Designing a minibinder against a Rhodococcus DUF6390 family protein

Target, a DUF6390 family protein from Rhodococcus (possibly a single domain of it): MYPWVKLLRKRGAVPLSVLQNCRIRWGVVEDVGEEHALVASSPLEFDGEQLARGRPATQRVRWRVEGNALAAMPVPGAVVTMHWDWVCDRITAEQSRALDAAEDSGLRIANRMLSTDM

Starting minibinder: GFLSFIKAFLTLLRSFFEQFFFIFKKAVKKLLGSKNKKKVEEIIKRPSKKRKKAIEKLEEADEEEFDEVLAEFADEQEELYEEMMEELIKLYQ

The site combined a largely hydrophobic helical surface, including target W4, P15, V18, L19, C22 and A110, with strands and loops bearing target I24, L70 and H83 through D89. The binder's first helix ran across it from target D117 to D89, while its third helix reached from target R11 past W84 to the loop around L70. All structures and outcomes described here were computed, and none was measured in an experiment. Each trial was compared with the template, meaning the best design up to that point.

Trial 1 combined F24->L, A27->G and L88->Y, and was predicted to impair binding severely. Binder position 24 lost its faint contact with target C88, glycine at 27 only grazed target D89, and tyrosine at 88 gave up the leucine's packing against target L70. The salt bridge from binder D75 to target R11 also disappeared. Every mutation reduced contact, and glycine tends to destabilize helices, so blame could not be assigned to just one.

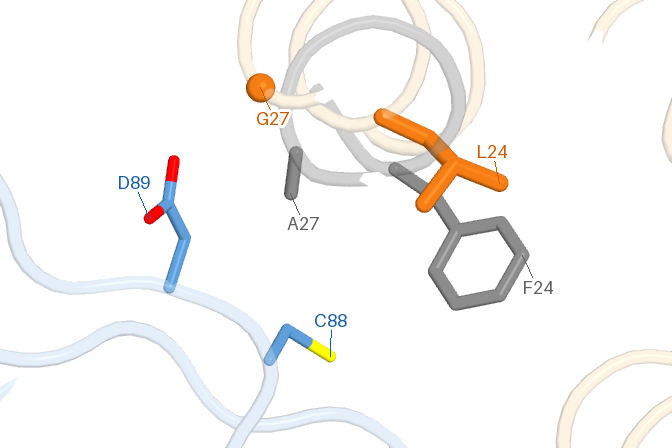
A27->G and F24->L near target C88 and D89, with old side chains in gray, new ones in orange and target residues in blue. Dashes in these pictures mark polar contacts in a single prediction; the text follows the consensus of the predictions, so the two can differ.

In trial 2, F20->A and E72->R left predicted binding about the same, and the template stayed. Alanine at binder position 20 still touched target I24 and H83, as the phenylalanine had, while neither residue at 72 made steady contact. The aromatic ring at 20 therefore seemed dispensable.

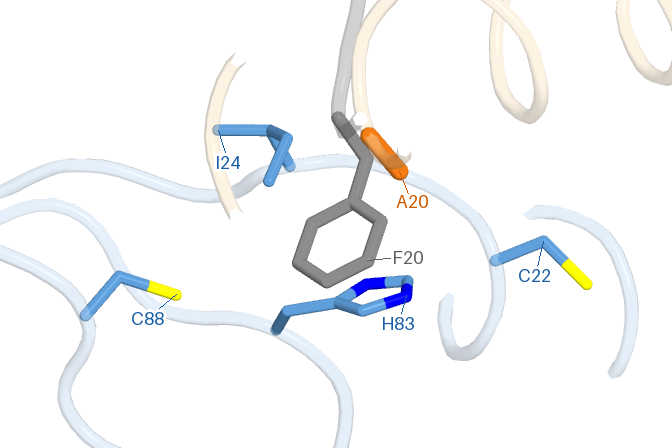
F20->A with target C22, I24, H83 and C88.

Trial 3 introduced S15->F and L31->Y, which were predicted to improve binding. Binder S15 had made no lasting contact, whereas phenylalanine lay against target A102, E103 and G106, where the small alanine and glycine plausibly left room for a ring. Tyrosine at 31 kept the leucine's contacts with target L70 and A71, extended them to A72 and D89, and hydrogen-bonded to D89. Either mutation could have supplied the gain, and both entered the template.

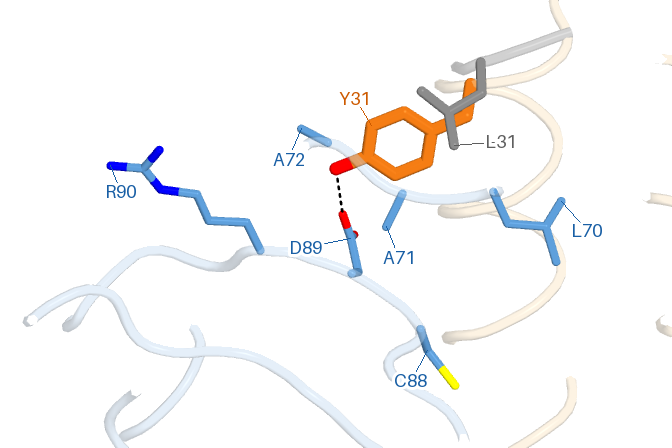
L31->Y beside target L70, A71, A72, D89 and R90.

F73->K and L88->M, in trial 4, were predicted to impair binding greatly and were dropped. Binder F73 had rested on target V18, a hydrophobic partner poorly suited to a charged side chain, and lysine found no steady contact. Methionine at 88 touched target L70 more than the leucine had, but binder F5 and F9 both came away from target W4. Losing the ring at 73 was a plausible cause, though not an isolated one.

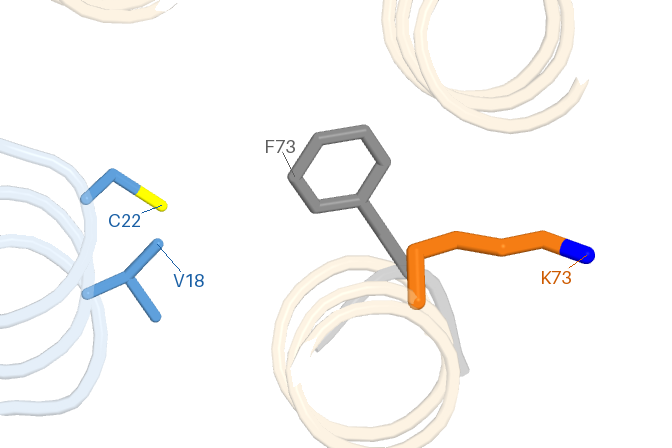
F73->K near target V18 and C22.

Trial 5 paired F20->Y with E78->K and made little difference to predicted binding, so neither was retained. Tyrosine at 20 stayed on target H83 and also reached I24. Lysine at 78 kept the contact with target W84 and replaced a like-charge approach to target D85 with a salt bridge. That favorable chemistry brought no net gain, perhaps because binder E82 now sat near D85 and contacts with target W4 were lost.

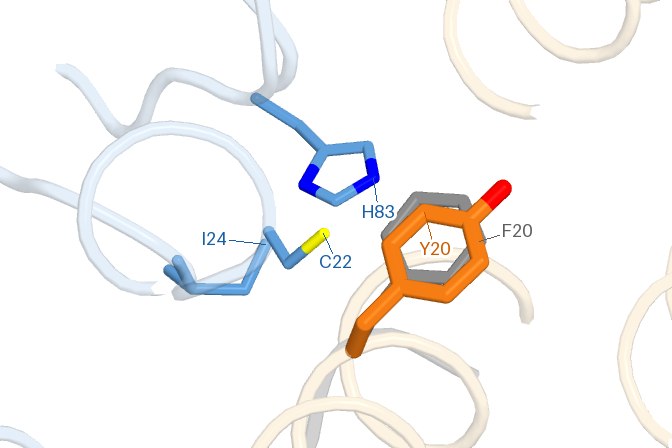
F20->Y with target C22, I24 and H83.

With K7->I and L13->S, trial 6 was predicted to impair binding drastically and was rejected. The complex could not be modelled with confidence, so the new contacts were unknown. In the template, binder K7 had only brushed target M113, while binder L13 sat against target L19 and C22. Placing a small polar serine on that hydrophobic patch seemed the likelier problem.

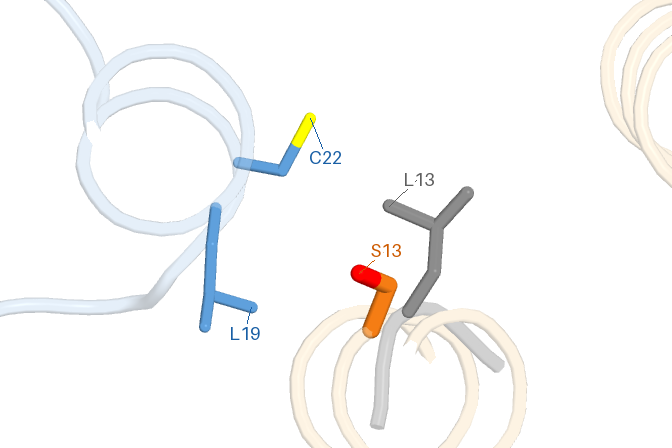
L13->S near target L19 and C22.

Trial 7 tested G1->H and L13->V, a pair predicted to impair binding, and the template was kept. Histidine at the binder's N-terminus lost the backbone hydrogen bond that glycine had made to target D117. Valine at 13 scarcely reached target L19 and no longer touched C22. Together with the serine variant, this suggested that position 13 needed leucine's length as well as its hydrophobicity, although neither substitution was tested alone.

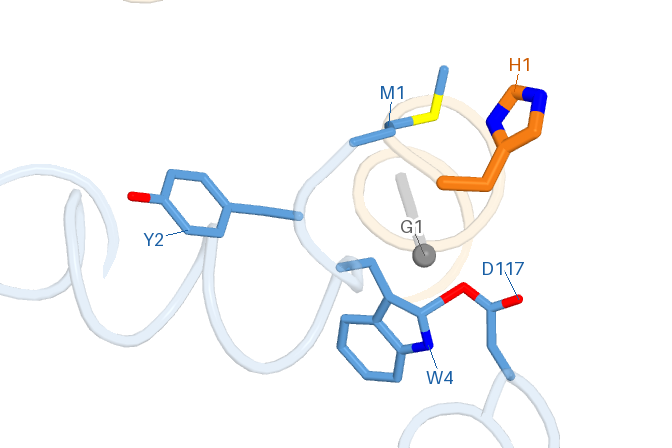
G1->H with target M1, Y2, W4 and D117.

Trial 8 brought together Q19->L, E78->K and Y81->T, and was predicted to improve binding. Binder Q19 had only skimmed target I24, L99 and A102, whereas leucine settled against I24 and A102, a better match for those nonpolar residues. Lysine at 78 again formed a salt bridge with target D85. Threonine at 81 kept the tyrosine's contacts with target H83 and W84 but lost W86, and binder R51, in the second helix, gained a hydrogen bond to H83. Since the lysine had brought no net gain in trial 5, the other mutations may have mattered more. All three were carried forward.

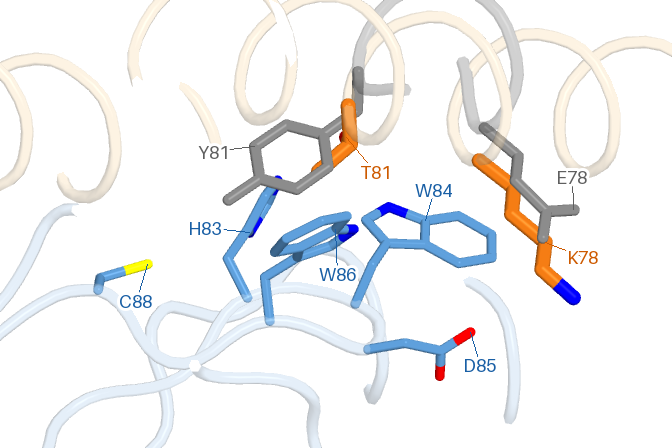
Y81->T and E78->K beside target H83, W84, D85 and W86.

Predicted binding hardly moved in trial 9, which made Y31->H and L70->I, and the template stood. Histidine at 31 still lay on target L70, A71 and A72, but lost the hydrogen bonds to D89 and to the backbone of A72 and R90. Isoleucine at binder position 70 kept target V14 and V18, while binder F66 took over the contact with P15. The tyrosine's hydrogen bonds thus appeared less important than its packing on the loop.

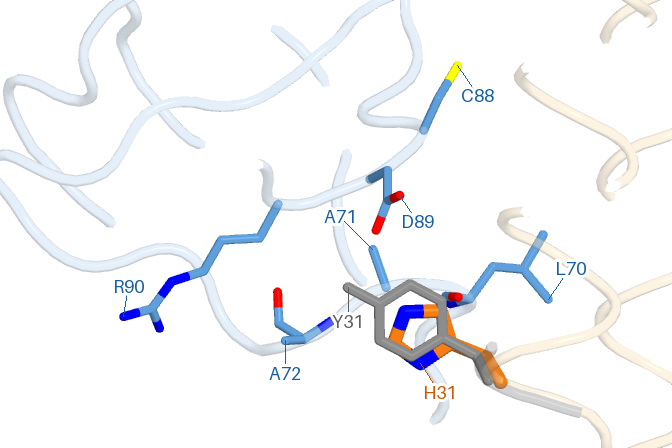
Y31->H with target L70, A71, A72, D89 and R90.

Trial 10, comprising S4->I, F66->L and M85->V, was predicted to impair binding strongly and was discarded. Isoleucine at 4 still touched target D117 but could not make the serine's hydrogen bond, and position 66 had no steady contact before or after. Valine at 85 kept target W86 and added L70, yet binder Y31 lost its hold on target D89. Similar hydrogen bonds had been lost harmlessly in trial 9, so the contacts did not explain so large a drop.

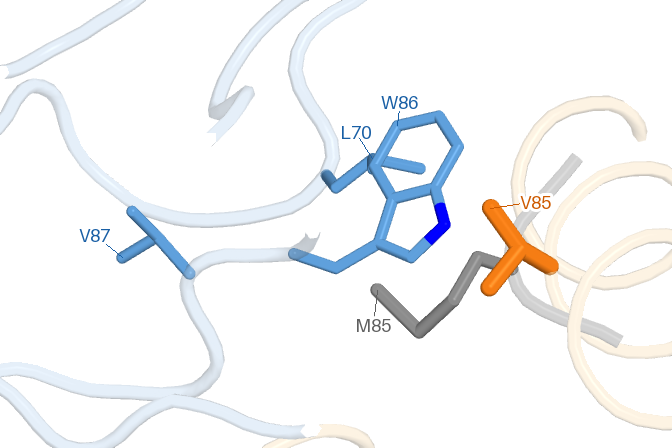
M85->V near target L70, W86 and V87.

In trial 11, E63->I and Q77->S were predicted to leave binding essentially unchanged, and were not adopted. Binder position 63, in a loop, stayed clear of the target. Serine at 77 preserved the glutamine's contact with target W84 and added a hydrogen bond to it, while the bond from binder S4 to target D117 lapsed.

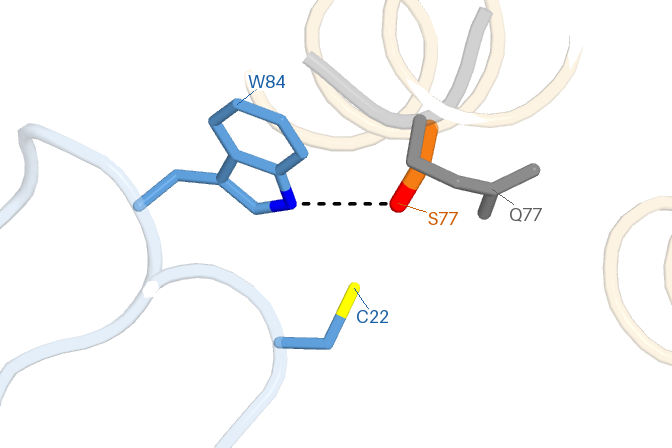
Q77->S with target C22 and W84.

Trial 12 made I23->L, E63->L and D67->F. A large impairment of binding was predicted, and the template remained. Binder I23 had packed against target I24 and L99, which leucine only grazed. Leucine at 63 reached target L7, and phenylalanine at 67 spread over target L7, R11 and P15, removing a negative charge from beside the arginine. Meanwhile binder L13, F15 and L19 lost contact with target L19, G106 and I24, respectively. New hydrophobic contact at the edge apparently could not offset a loosened first helix.

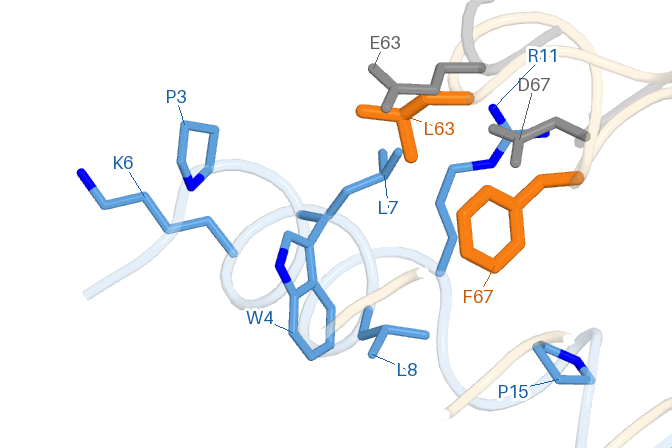
D67->F and E63->L near target L7, L8, R11 and P15.

F9->A, F20->V and K78->F were predicted to impair binding in trial 13 and were set aside. Binder F9 had covered target P15, V18 and L19, whereas alanine touched only W4. Phenylalanine at 78 stayed on target W84 but gave up the salt bridge to D85, and valine at 20 kept target I24 and H83. Given the earlier tolerance at 20 and 78, the missing ring at 9 was the most likely cause.

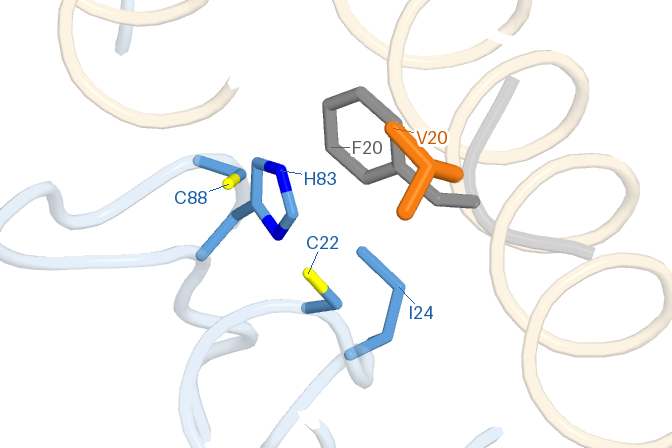
F20->V with target C22, I24, H83 and C88.

Trial 14 combined F73->M with M85->Y and was predicted to impair binding sharply, leaving the template in place. Methionine at 73 made only glancing contact with target V18 and C22, and binder F9 also lost V18. Tyrosine at 85 touched target W86 and L70, but binder L32 came off that leucine, as it had in trial 10. Both replacements of F73 and both of M85 had now accompanied large losses, suggesting a close fit at these positions, although other mutations were always present.

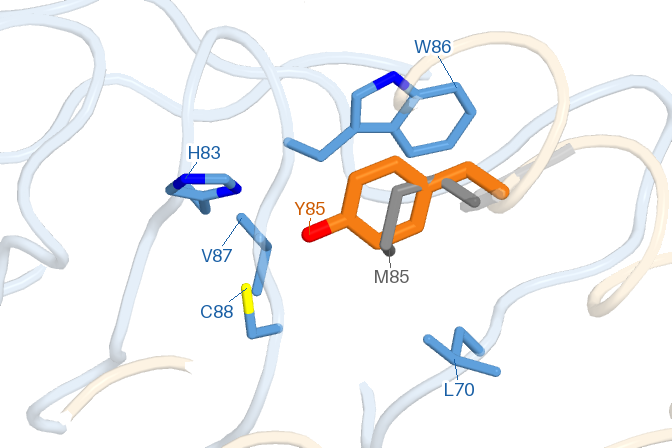
M85->Y near target L70, H83, W86, V87 and C88.

For trial 15, A27->T and Y92->K were predicted to improve binding. Threonine at 27 kept the alanine's contact with target D89 and added a hydrogen bond, as a hydroxyl beside a carboxylate can. Binder Y92 had by then only skirted target N68, A69 and L70, whereas the flexible lysine packed against L70 and hydrogen-bonded to the backbone of A69 and L70. Binder F15 and F16 also regained contact with target E103 and C22, respectively. Both mutations joined the template, with their separate contributions unresolved.

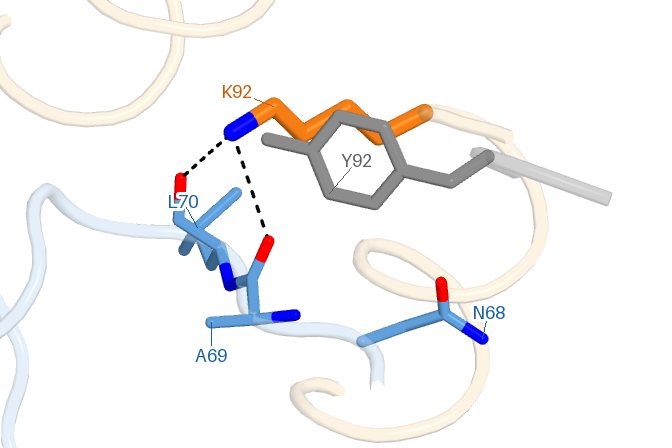
Y92->K beside target N68, A69 and L70.

Trial 16 applied L19->M, T27->P and E82->Q, which were predicted to impair binding and were not kept. Methionine at 19 retained target I24 and A102 and added L99. Glutamine at 82 removed a like charge near target D85 and touched W86. Both looked harmless, but proline at 27 lost the hydrogen bond to target D89 and probably strained the binder's first helix.

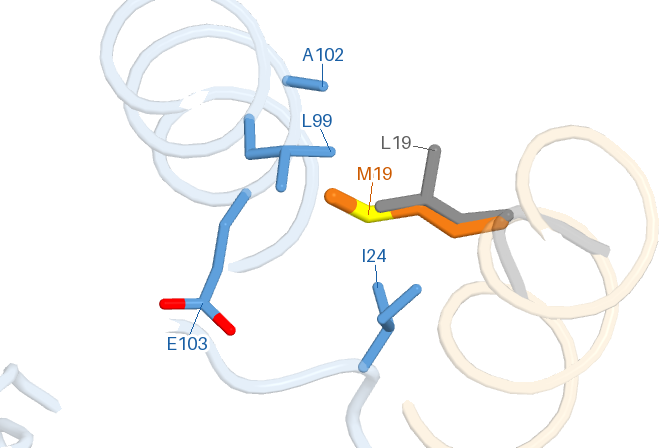
L19->M with target I24, L99, A102 and E103.

In trial 17, F2->R and K30->P were predicted to impair binding, and the template held. Arginine at 2 lost the phenylalanine's hydrophobic contact with target L7, which binder F5 also left. Binder K30 had formed a salt bridge with target D89 and a hydrogen bond to the backbone of R90, while proline made no steady contact and was again a poor fit for a helix. Either end of that helix could have accounted for the loss.

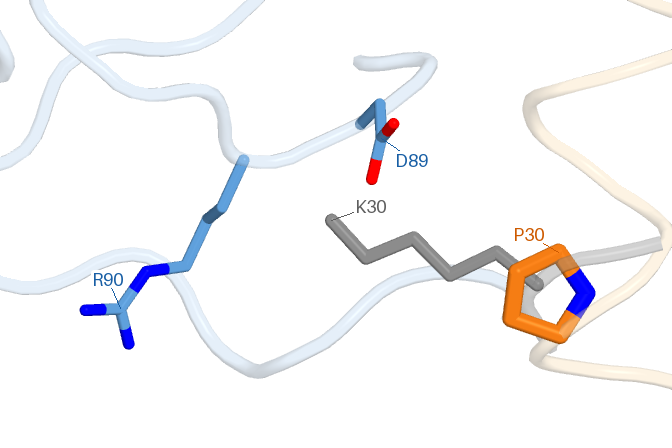
K30->P near target D89 and R90.

The best design overall came from trial 15 and carried S15->F, Q19->L, A27->T, L31->Y, E78->K, Y81->T and Y92->K. It was predicted to bind far better than the starting design, with a confidently modelled interface.

Final minibinder: GFLSFIKAFLTLLRFFFELFFFIFKKTVKKYLGSKNKKKVEEIIKRPSKKRKKAIEKLEEADEEEFDEVLAEFADEQKELTEEMMEELIKLKQ

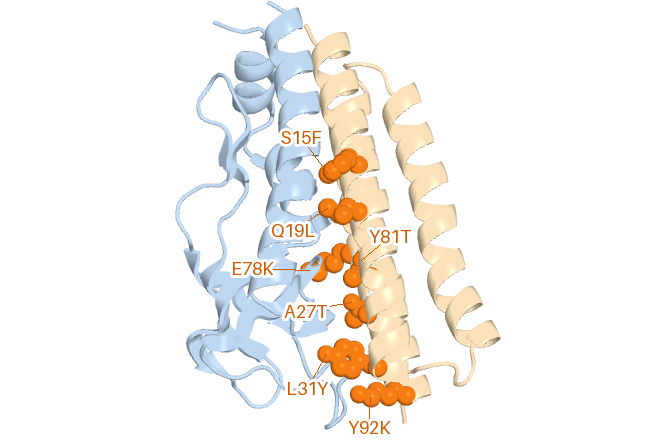
The whole final complex, with the target in pale blue, the binder in pale orange and side chains that differ from the start as orange spheres.

The predictions favored an unbroken first helix with a hydrophobic face: binder F9 and L13 on the target surface from P15 to C22, F15 over target A102 and G106, and binder L19 and I23 against target I24. Binder F5, L12 and F16 also lay in this interface but were never varied. On the third helix, the favored designs kept F73 on target V18 and M85 on target W86.

Around that core, the predictions favored polar partners for the target's acids and exposed backbone: binder T27 and K30 at target D89, K78 at target D85, D67 beside target R11, and K92 at the backbone of target A69 and L70. An aromatic residue at binder position 31 suited the same loop, while positions 20, 72 and 77 appeared tolerant. Most of these preferences were inferred from combined mutations, and an extra hydrogen bond or salt bridge did not reliably help. The changes to avoid, on these predictions, were smaller side chains at 9 or 13, replacements of F73 or M85, glycine or proline near the end of the first helix, and added bulk at the edge that came at the cost of central packing.